# Substitutions in a minibinder against a bacterial HTH-type transcriptional regulator

Target, a bacterial HTH-type transcriptional regulator: MQLSSTMQTFILHWGEMGSRWGVNRTVAQIHALLYLAGEPLTAETITETLGVARSNVSTSLRELQSWGLVQVSQKLGDRRDYFASQQDVWDIFMTIMEGRKQRELDPTLTTLRNCSVEGKEDSETPAEVQARIDDTLEFLEQLIEWYGQMKSVDRNTLIKLMKLGARVQSLMGK

Starting minibinder: SPSLSSRELRRRLLAVARFFAQFFFFLSFYAAIEDGGGEEAEEAARSADDLFFSMKDLFERKLQ

Predicted starting complex, target first:
């Protein structure tokens, strides 16, 4: 598949953004390619287009499927698997965020809740340490509530809220 | 002594900070795309970095 200069720039940038947030660069680049293609691609086409080893492409596609970002289909008379990305950028972002919540955020809450219970049952835990654990837990629970509320707001309202937040920050000198 | 070390708790709180910074970045980047401004995407990245370091500092102070 031929890539325009603009497509190459987008794929490289998406790969670097993914790497910043802890996503394998190759996984992010394959996802960007599938998003831009707008049609299902085989692993062979992805390998040829990006110059990435076939085994790395296969591993990356399995990861993208496990996140729900990529779907597999087959065409009549063709035994090869075809891979396609979600096309709505908002749905992609929310799918990624929900996956990270389940993998990272939810376990941290469980850990802090256990620490809070153990500190109350442990006579050797200083009261000030117990208070710090409980304050941290309460703060995280408030942030998760906020996250749930932001996800429930329609896209246009959320964009307006983001713009208002930026103006408030600017007026406060930061 | 609890089963979770102070070092491991610190790592998990950094992951939480990264989560919210990434969420803020996605929201800001999506707003930039809807308005058609490429330069606003660069500002979204800087804002997300600022949020990450602010939350990291906050969590470190809470663990002191």
């Amino acid at each position: 598949m031929q890539l325009s200069s603009t497509m190459q720039t987008f794929i490289l940038h998406w790969g670097e953004m993914g790497s910043r947030w802890g996503v394998n660069r190759t996984v992010a680049q394959i996802h960007a390619l599938l998003y831009l293609a707008g049609e299902p691609l085989t692993a062979e086409t992805i390998t040829e287009t990006l110059g990435v080893a076939r085994s790395n492409v296969s591993t990356s596609l399995r990861e993208l499927q496990s996140w729900g970002l990529v779907q597999v289909s087959q065409k009549l008379g063709d035994r090869r698997d075809y891979f396609a990305s979600q096309q709505d950028v908002w749905d992609i972002f929310m799918t990624i965020m929900e996956g990270r919540k389940q993998r990272e955020l939810d376990p941290t809450l469980t850990t802090l809740r256990n620490c809070s219970v153990e500190g109350k049952e442990d006579s050797e835990t200083p009261a000030e340490v117990q208070a710090r654990i409980d304050d941290t837990l309460e703060f995280l629970e408030q942030l998760i509530e906020w996250y749930g509320q932001m996800k429930s707001v329609d896209r246009n309202t959320l964009i307006k809220l983001m713009k208002l937040g930026a103006r408030v920050q600017s007026l406060m000198g930061k | 002594s609890p089963s979770l070390s102070s070092r491991e708790l610190r790592r998990r709180l950094l992951a939480v900070a990264r989560f919210f910074a990434q969420f803020f970045f996605f929201l800001s980047f999506y707003a930039a795309i809807e308005d058609g401004g490429g330069e606003e995407a660069e500002e979204a990245a800087r804002s997300a970095d600022d949020l990450f370091f602010s939350m990291k500092d906050l969590f470190e102070r809470k663990l002191q």

All structures and effects described here came from computation, not from experiment.

## Round 1: Phe19Met/Gln64Glu

Phe19Met/Gln64Glu ranked worse than the starting design, which remained the parent. In the binder's first helix, Phe19 had lain against target Met97, Arg100, Lys101, Leu105 and Tyr147. Methionine reached all but Met97, suggesting that a flexible chain filled this site less well than a ring. Terminal Glu64 kept the backbone hydrogen bond to target Arg132, although its added charge may also have mattered.

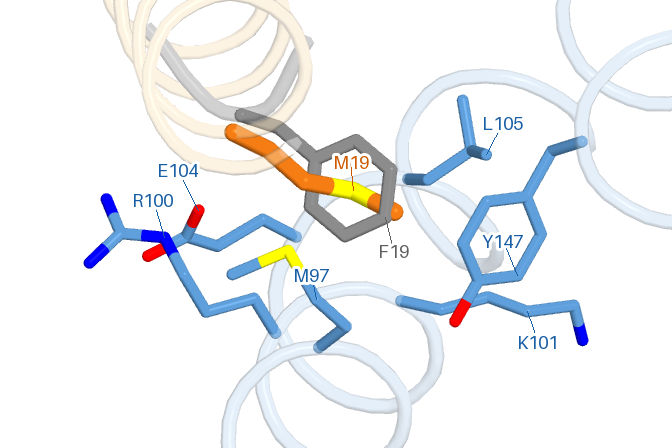
Phe19Met beside target Met97, Arg100, Lys101, Glu104, Leu105 and Tyr147, with the old side chain gray, the new one orange and target residues blue. In every panel, a dashed line is a polar contact in that particular model; the text counts only contacts that most of the models share.

## Round 2: Phe25Leu/Phe59Ile

Computed binding fell sharply with Phe25Leu/Phe59Ile, and no reliable complex was modelled. Binder Phe25 had touched target Met17 and Trp21, while Phe59, in the second helix, had rested against target Phe139 and Leu140. Smaller aliphatic side chains may have left gaps at either site.

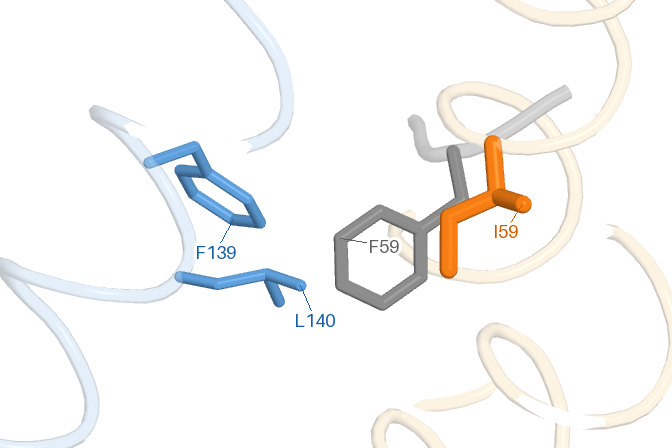
Phe59Ile with target Phe139 and Leu140.

## Round 3: Gln22Asp/Tyr30Glu/Leu51Met

Gln22Asp/Tyr30Glu/Leu51Met ranked level with the parent and was not kept. Binder Gln22 had hydrogen-bonded to target Arg100 and touched Trp21 and Met97; aspartate instead formed salt bridges with target Arg20 and Arg100. Glu30 traded the tyrosine's contacts with target Val89, Phe93 and Ile159 for a salt bridge to Arg155, retaining Trp90. Binder position 51 made no consistent target contact either way. The new charge pairs may have offset the lost packing.

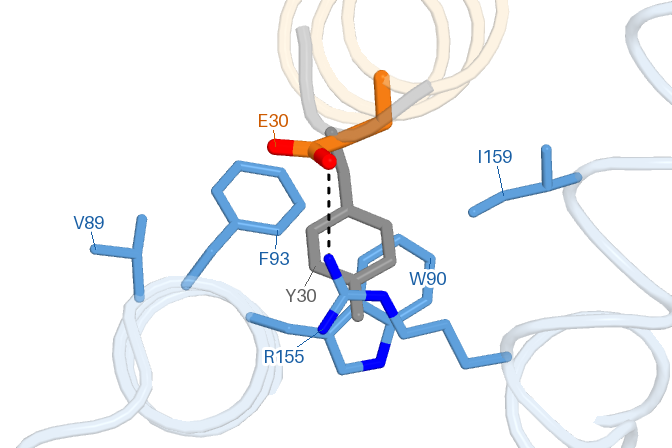
Tyr30Glu with target Val89, Trp90, Phe93, Arg155 and Ile159.

## Round 4: Phe26Leu/Tyr30Trp

The Phe26Leu/Tyr30Trp variant was predicted to bind more weakly than the parent. Binder Phe26 had covered target Phe93, Ile96 and Met97, whereas leucine reached only Phe93. One turn along, Trp30 kept target Val89 and Ile159 but lost Trp90 and Phe93. Both substitutions thinned the packing on this aromatic patch, a likely reason for the decline.

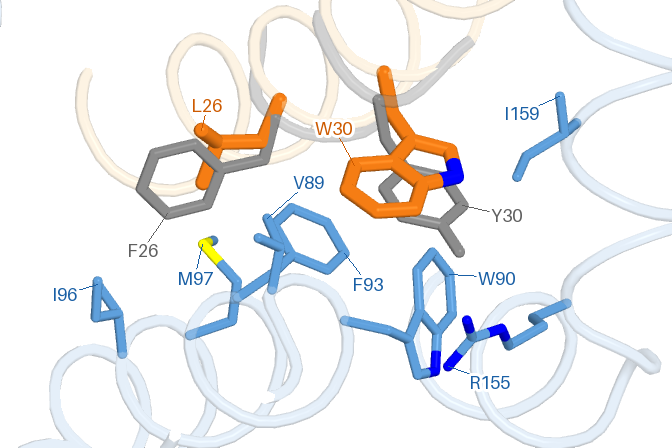
Tyr30Trp and Phe26Leu near target Val89, Trp90, Phe93, Ile96, Met97 and Ile159.

## Round 5: Arg12Ala/Phe19Gln

Arg12Ala/Phe19Gln came out far behind in the prediction, with no dependable binding mode. Alanine could not supply the hydrogen bond from binder Arg12 to target Thr111, and glutamine put a polar amide where Phe19 had met target Met97, Leu105 and Tyr147. Either loss could have been responsible.

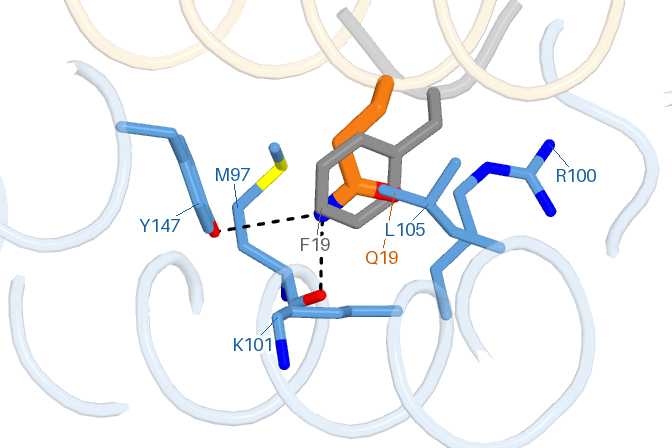
Phe19Gln with target Met97, Arg100, Lys101, Leu105 and Tyr147.

## Round 6: Ala21Ser/Phe23Gln/Phe26Tyr

A much weaker binder was expected from Ala21Ser/Phe23Gln/Phe26Tyr, whose placement on the target was uncertain. All three substitutions added polar groups at nonpolar contacts. Binder Ala21 had touched target Trp21, Phe26 had lain by target Phe93, and Phe23 had been enclosed by target Met94, Met97, Trp146, Tyr147 and Met150. Burying an amide in that pocket was plausibly costly, but this was not tested alone.

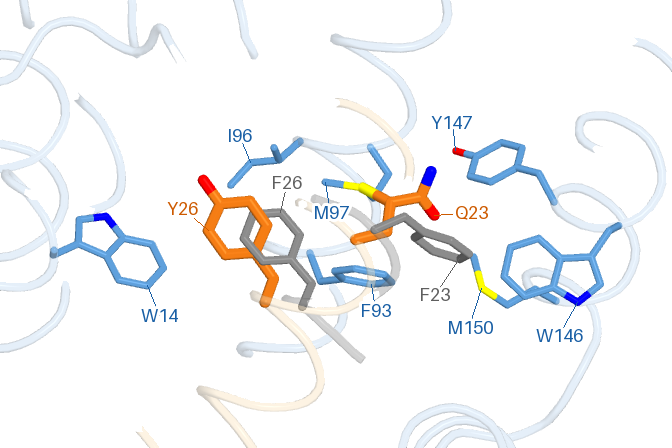
Phe23Gln and Phe26Tyr near target Phe93, Ile96, Met97, Trp146, Tyr147 and Met150.

## Round 7: Pro2Glu/Leu27Gln

Pro2Glu/Leu27Gln ranked far worse and yielded no trustworthy complex. Binder Pro2, in the N-terminal loop, had only grazed target Glu118, whereas Leu27 had sat among target Trp90, Leu158 and Met162. Glutamine would find few hydrogen-bond partners there and seemed the likelier cause, although Glu2 might also have repelled Glu118.

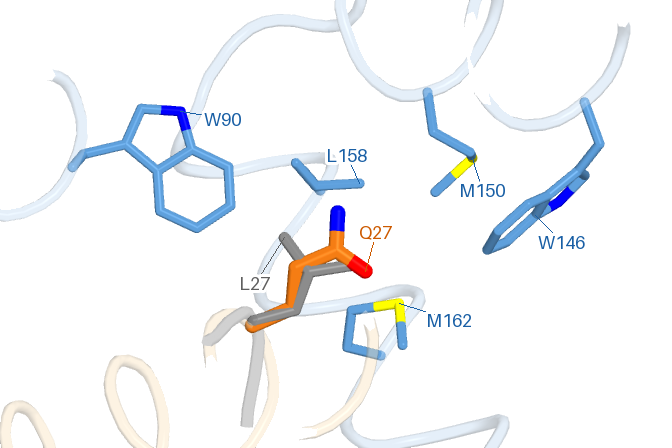
Leu27Gln with target Trp90, Trp146, Met150, Leu158 and Met162.

## Round 8: Phe19Trp/Phe26Ile

With Phe19Trp/Phe26Ile, computed binding dropped steeply and the binder could not be placed with confidence. Both side chains remained hydrophobic, which pointed to shape. Tryptophan may have crowded the site between target Met97 and Tyr147, while β-branched isoleucine may have fitted poorly against target Phe93.

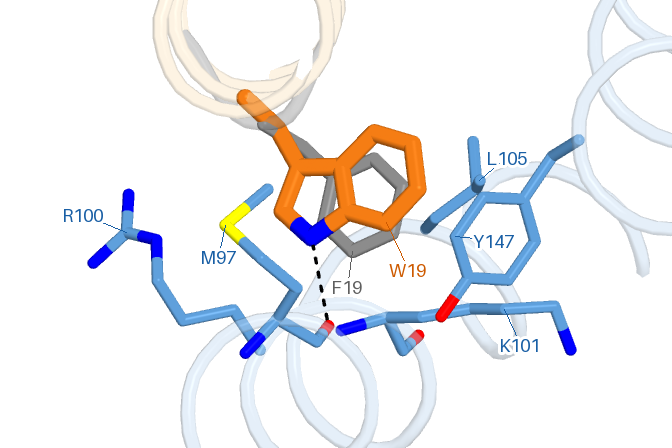
Phe19Trp with target Met97, Arg100, Lys101, Leu105 and Tyr147.

## Round 9: Phe20Val/Phe23Tyr/Ser28Met

Phe20Val/Phe23Tyr/Ser28Met came out behind the parent in the prediction. Binder Phe20 had spanned target Leu105, Leu143 and Trp146, but valine reached only Leu143. Tyr23 preserved the phenylalanine's contacts, and Met28, like serine, only brushed target Met162. The shortened side chain at position 20 was the most visible loss, though burying the Tyr23 hydroxyl could have contributed.

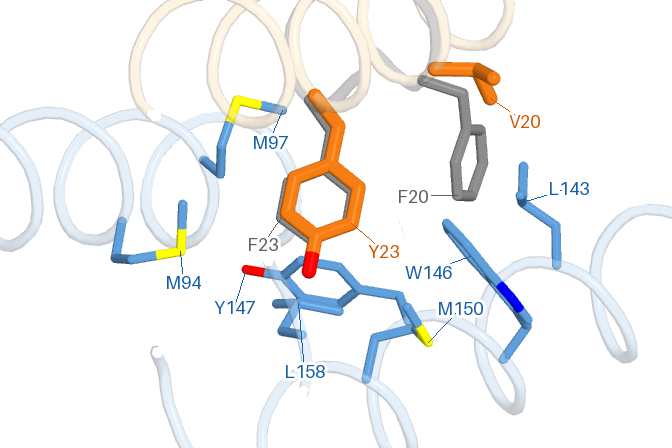
Phe23Tyr and Phe20Val near target Met94, Met97, Leu143, Trp146, Tyr147 and Met150.

## Round 10: Phe19Trp/Phe23Trp/Lys62Arg

The Phe19Trp/Phe23Trp/Lys62Arg variant was predicted to bind far more weakly, and no credible complex emerged. Binder Phe19 and Phe23 had shared target Met97 and Tyr147, so two larger rings may have overfilled adjoining sites. Lys62Arg preserved the charge beside target Thr136 and Phe139, and its effect could not be separated.

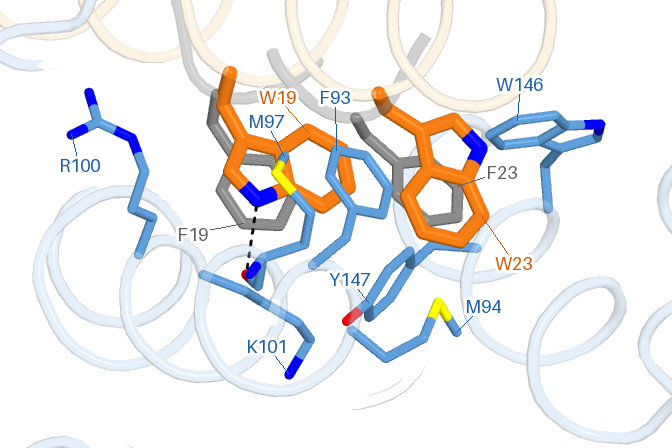
Phe23Trp and Phe19Trp near target Phe93, Met94, Met97, Arg100, Lys101, Trp146 and Tyr147.

## Round 11: Gln22Asp/Leu58Thr

Gln22Asp/Leu58Thr ranked better and replaced the starting design as the parent. Asp22 again exchanged a neutral hydrogen bond for salt bridges with target Arg20 and Arg100, while Thr58, in the second helix, kept the leucine's contact with target Phe139. Binder Phe20, Phe23 and Phe26 gained aromatic neighbors, and Phe25 lost target Met17 and Trp21. Charge pairing was a plausible benefit, but Asp22 had also been present in the unimproved round 3, so the accompanying substitutions evidently mattered.

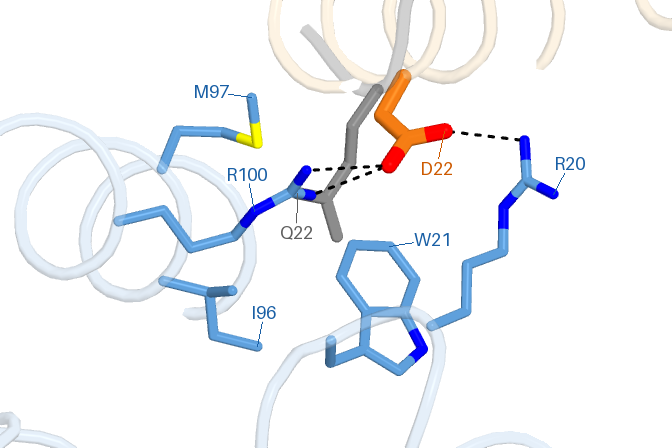
Gln22Asp with target Arg20, Trp21, Ile96, Met97 and Arg100.

## Round 12: Ala15Arg/Met55Ile

Computed binding went up with Ala15Arg/Met55Ile, and both substitutions were carried forward. Binder Met55 had touched target Leu143; isoleucine added Phe139, and nearby binder Phe59 picked up target Leu140 and Leu143. This suggested a closer fit of the second helix. Arg15, like alanine, made only marginal contact with target Glu104, although their opposite charges may have helped.

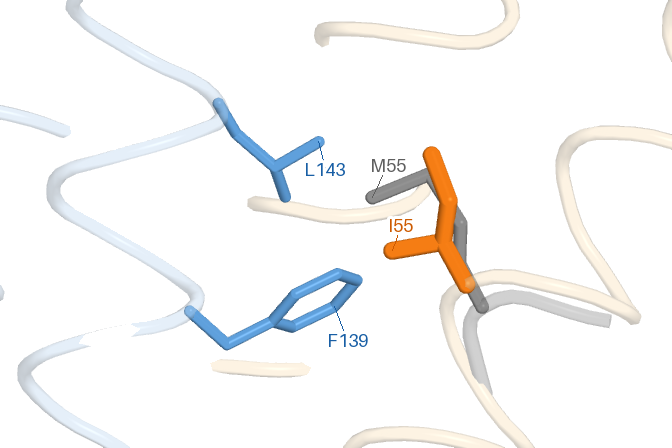
Met55Ile with target Phe139 and Leu143.

## Round 13: Pro2Leu/Ser54Leu

Pro2Leu/Ser54Leu left computed binding essentially unchanged, and the parent was retained. Binder Leu2 reached target Ile133, where proline had made no lasting contact, while position 54 stayed clear of the target. An extra hydrophobic contact from a terminal loop apparently counted for little.

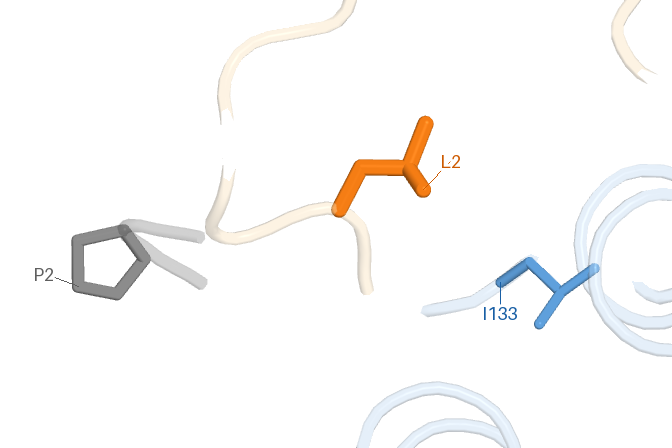
Pro2Leu beside target Ile133, with the old binder superposed on the new pose.

## Round 14: Arg12Phe/Leu13Val

Arg12Phe/Leu13Val was expected to be a much weaker binder than the parent. Phe12 lay against target Thr108 and Leu112 but gave up the arginine's hydrogen bond to Thr111. Val13 lost the leucine's light contacts with target Thr108, Leu112 and Thr136, and binder Leu9 parted from target Leu112. The ring apparently did not compensate for this loosening near the start of the first helix.

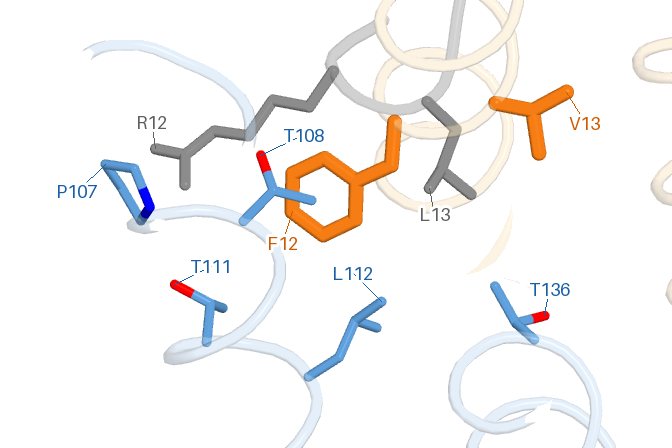
Arg12Phe and Leu13Val with target Pro107, Thr108, Thr111, Leu112 and Thr136.

## Round 15: Phe20Leu/Glu43Gln

Phe20Leu/Glu43Gln ranked about the same as the parent and was set aside. Binder Leu20 kept target Leu143 and touched Trp146 in place of Leu105 and Ile144. Position 43, in the second helix, remained peripheral. Leucine may have preserved enough hydrophobic bulk where valine had not, although the two were tested alongside different substitutions.

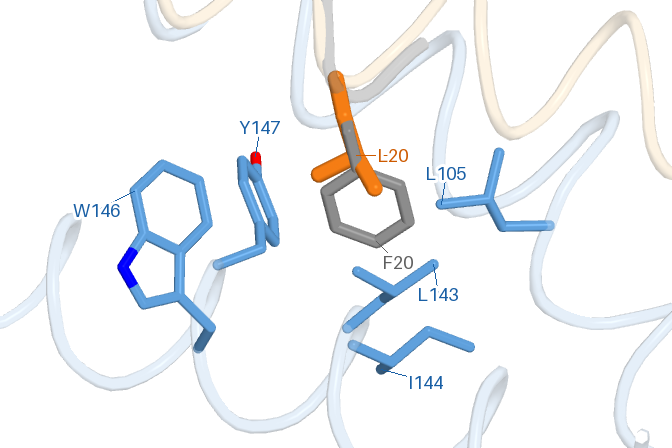
Phe20Leu with target Leu105, Leu143, Ile144, Trp146 and Tyr147.

## Round 16: Leu4Ile/Ser28Arg/Tyr30Glu

Leu4Ile/Ser28Arg/Tyr30Glu was predicted to bind more tightly and became the parent. Ile4 firmed up a slight contact with target Thr111. Arg28 extended beyond the serine's reach, lying along target Met162 and Ala166 and hydrogen-bonding to Gln169. Glu30 replaced the tyrosine's hydrogen bond to target Arg155 with a salt bridge, keeping Trp90 but losing Ile159, which binder Glu34 now touched. Long, charged side chains seemed to suit this edge of the interface, though no single substitution could be credited.

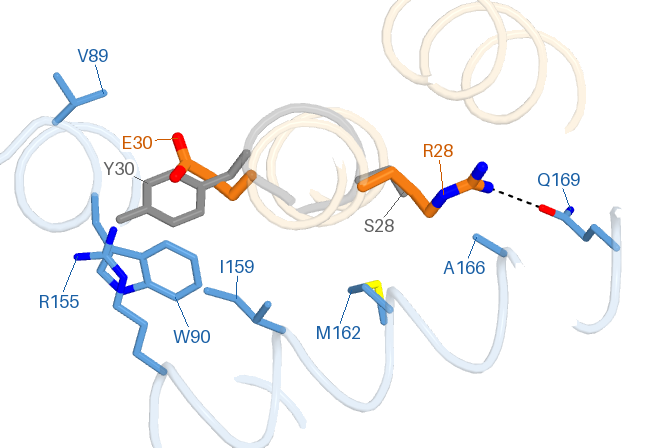
Tyr30Glu and Ser28Arg with target Val89, Trp90, Arg155, Ile159, Met162, Ala166 and Gln169.

## Round 17: Phe24Tyr/Gly37Asn/Leu51Met

Phe24Tyr/Gly37Asn/Leu51Met came out ahead in the prediction and was adopted as the parent. Tyr24 settled against target Met162, which phenylalanine had only skimmed, and binder Asp22 gained a hydrogen bond to target Trp21. Neither Asn37, in the loop between the helices, nor Met51 engaged the target consistently. Better packing at position 24 may have helped, but effects within the binder could not be excluded.

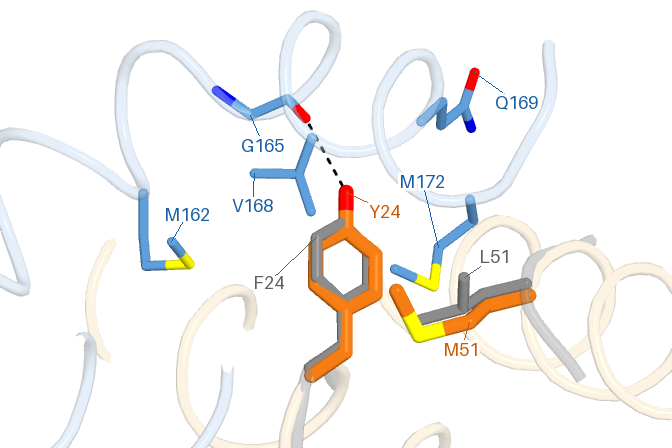
Phe24Tyr and Leu51Met with target Met162, Gly165, Val168, Gln169 and Met172.

## Round 18: Arg12Tyr/Phe26Tyr

Arg12Tyr/Phe26Tyr ranked far worse than the parent. Tyr12 touched target Thr108 and Thr111 without the arginine's hydrogen bond. Tyr26 kept target Trp90 and Phe93 but brought a hydroxyl to a nonpolar patch, and binder Ile55 lost target Phe139 and Leu143. Both positions had been altered in earlier steep declines, and the contacts did not show which mattered more.

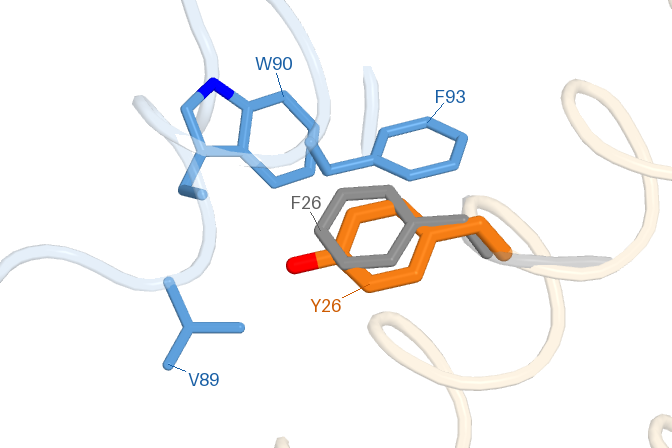
Phe26Tyr with target Val89, Trp90 and Phe93.

## Final design

The best design was that of round 17, which also carried the substitutions from rounds 11, 12 and 16. It ranked far better than the starting design, and its interface was predicted with confidence.

Final sequence: SPSISSRELRRRLLRVARFFADFYFFLRFEAAIEDGNGEEAEEAARSADDMFFSIKDTFERKLQ

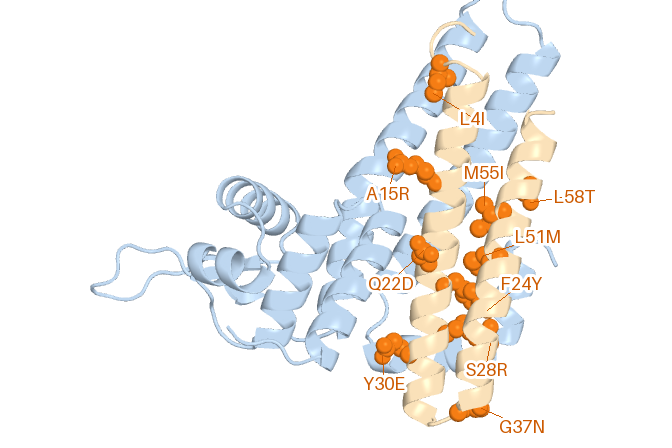
The final complex, with the target pale blue, the binder pale orange and side chains that differ from the start as orange spheres.

## What the predictions favored

The predictions favored a hydrophobic stripe along the binder's first helix: phenylalanine at 19 and 23 around target Met97 and Tyr147, phenylalanine at 26 against target Trp90 and Phe93, and leucine at 27 beside target Leu158 and Met162. Position 20 accepted phenylalanine or leucine, and Tyr24 added contact with target Met162. In the second helix, Ile55 and Phe59 covered target Phe139 and Leu143.

Around this core, the favored designs carried charged side chains matched to the target: binder Arg12 at target Thr111, Asp22 at target Arg100, and Glu34 and Asp35 at target Lys163. Arg28 and Glu30 also arrived with an improvement, although their polar contacts were not evident in the final model.

The changes to avoid were glutamine at binder positions 19, 23 or 27, tryptophan at 19 or 23, smaller side chains at 19 or 59, valine at 20, and replacement of Arg12 or Phe26. Because every round combined substitutions, these preferences remained inferences from groups of changes.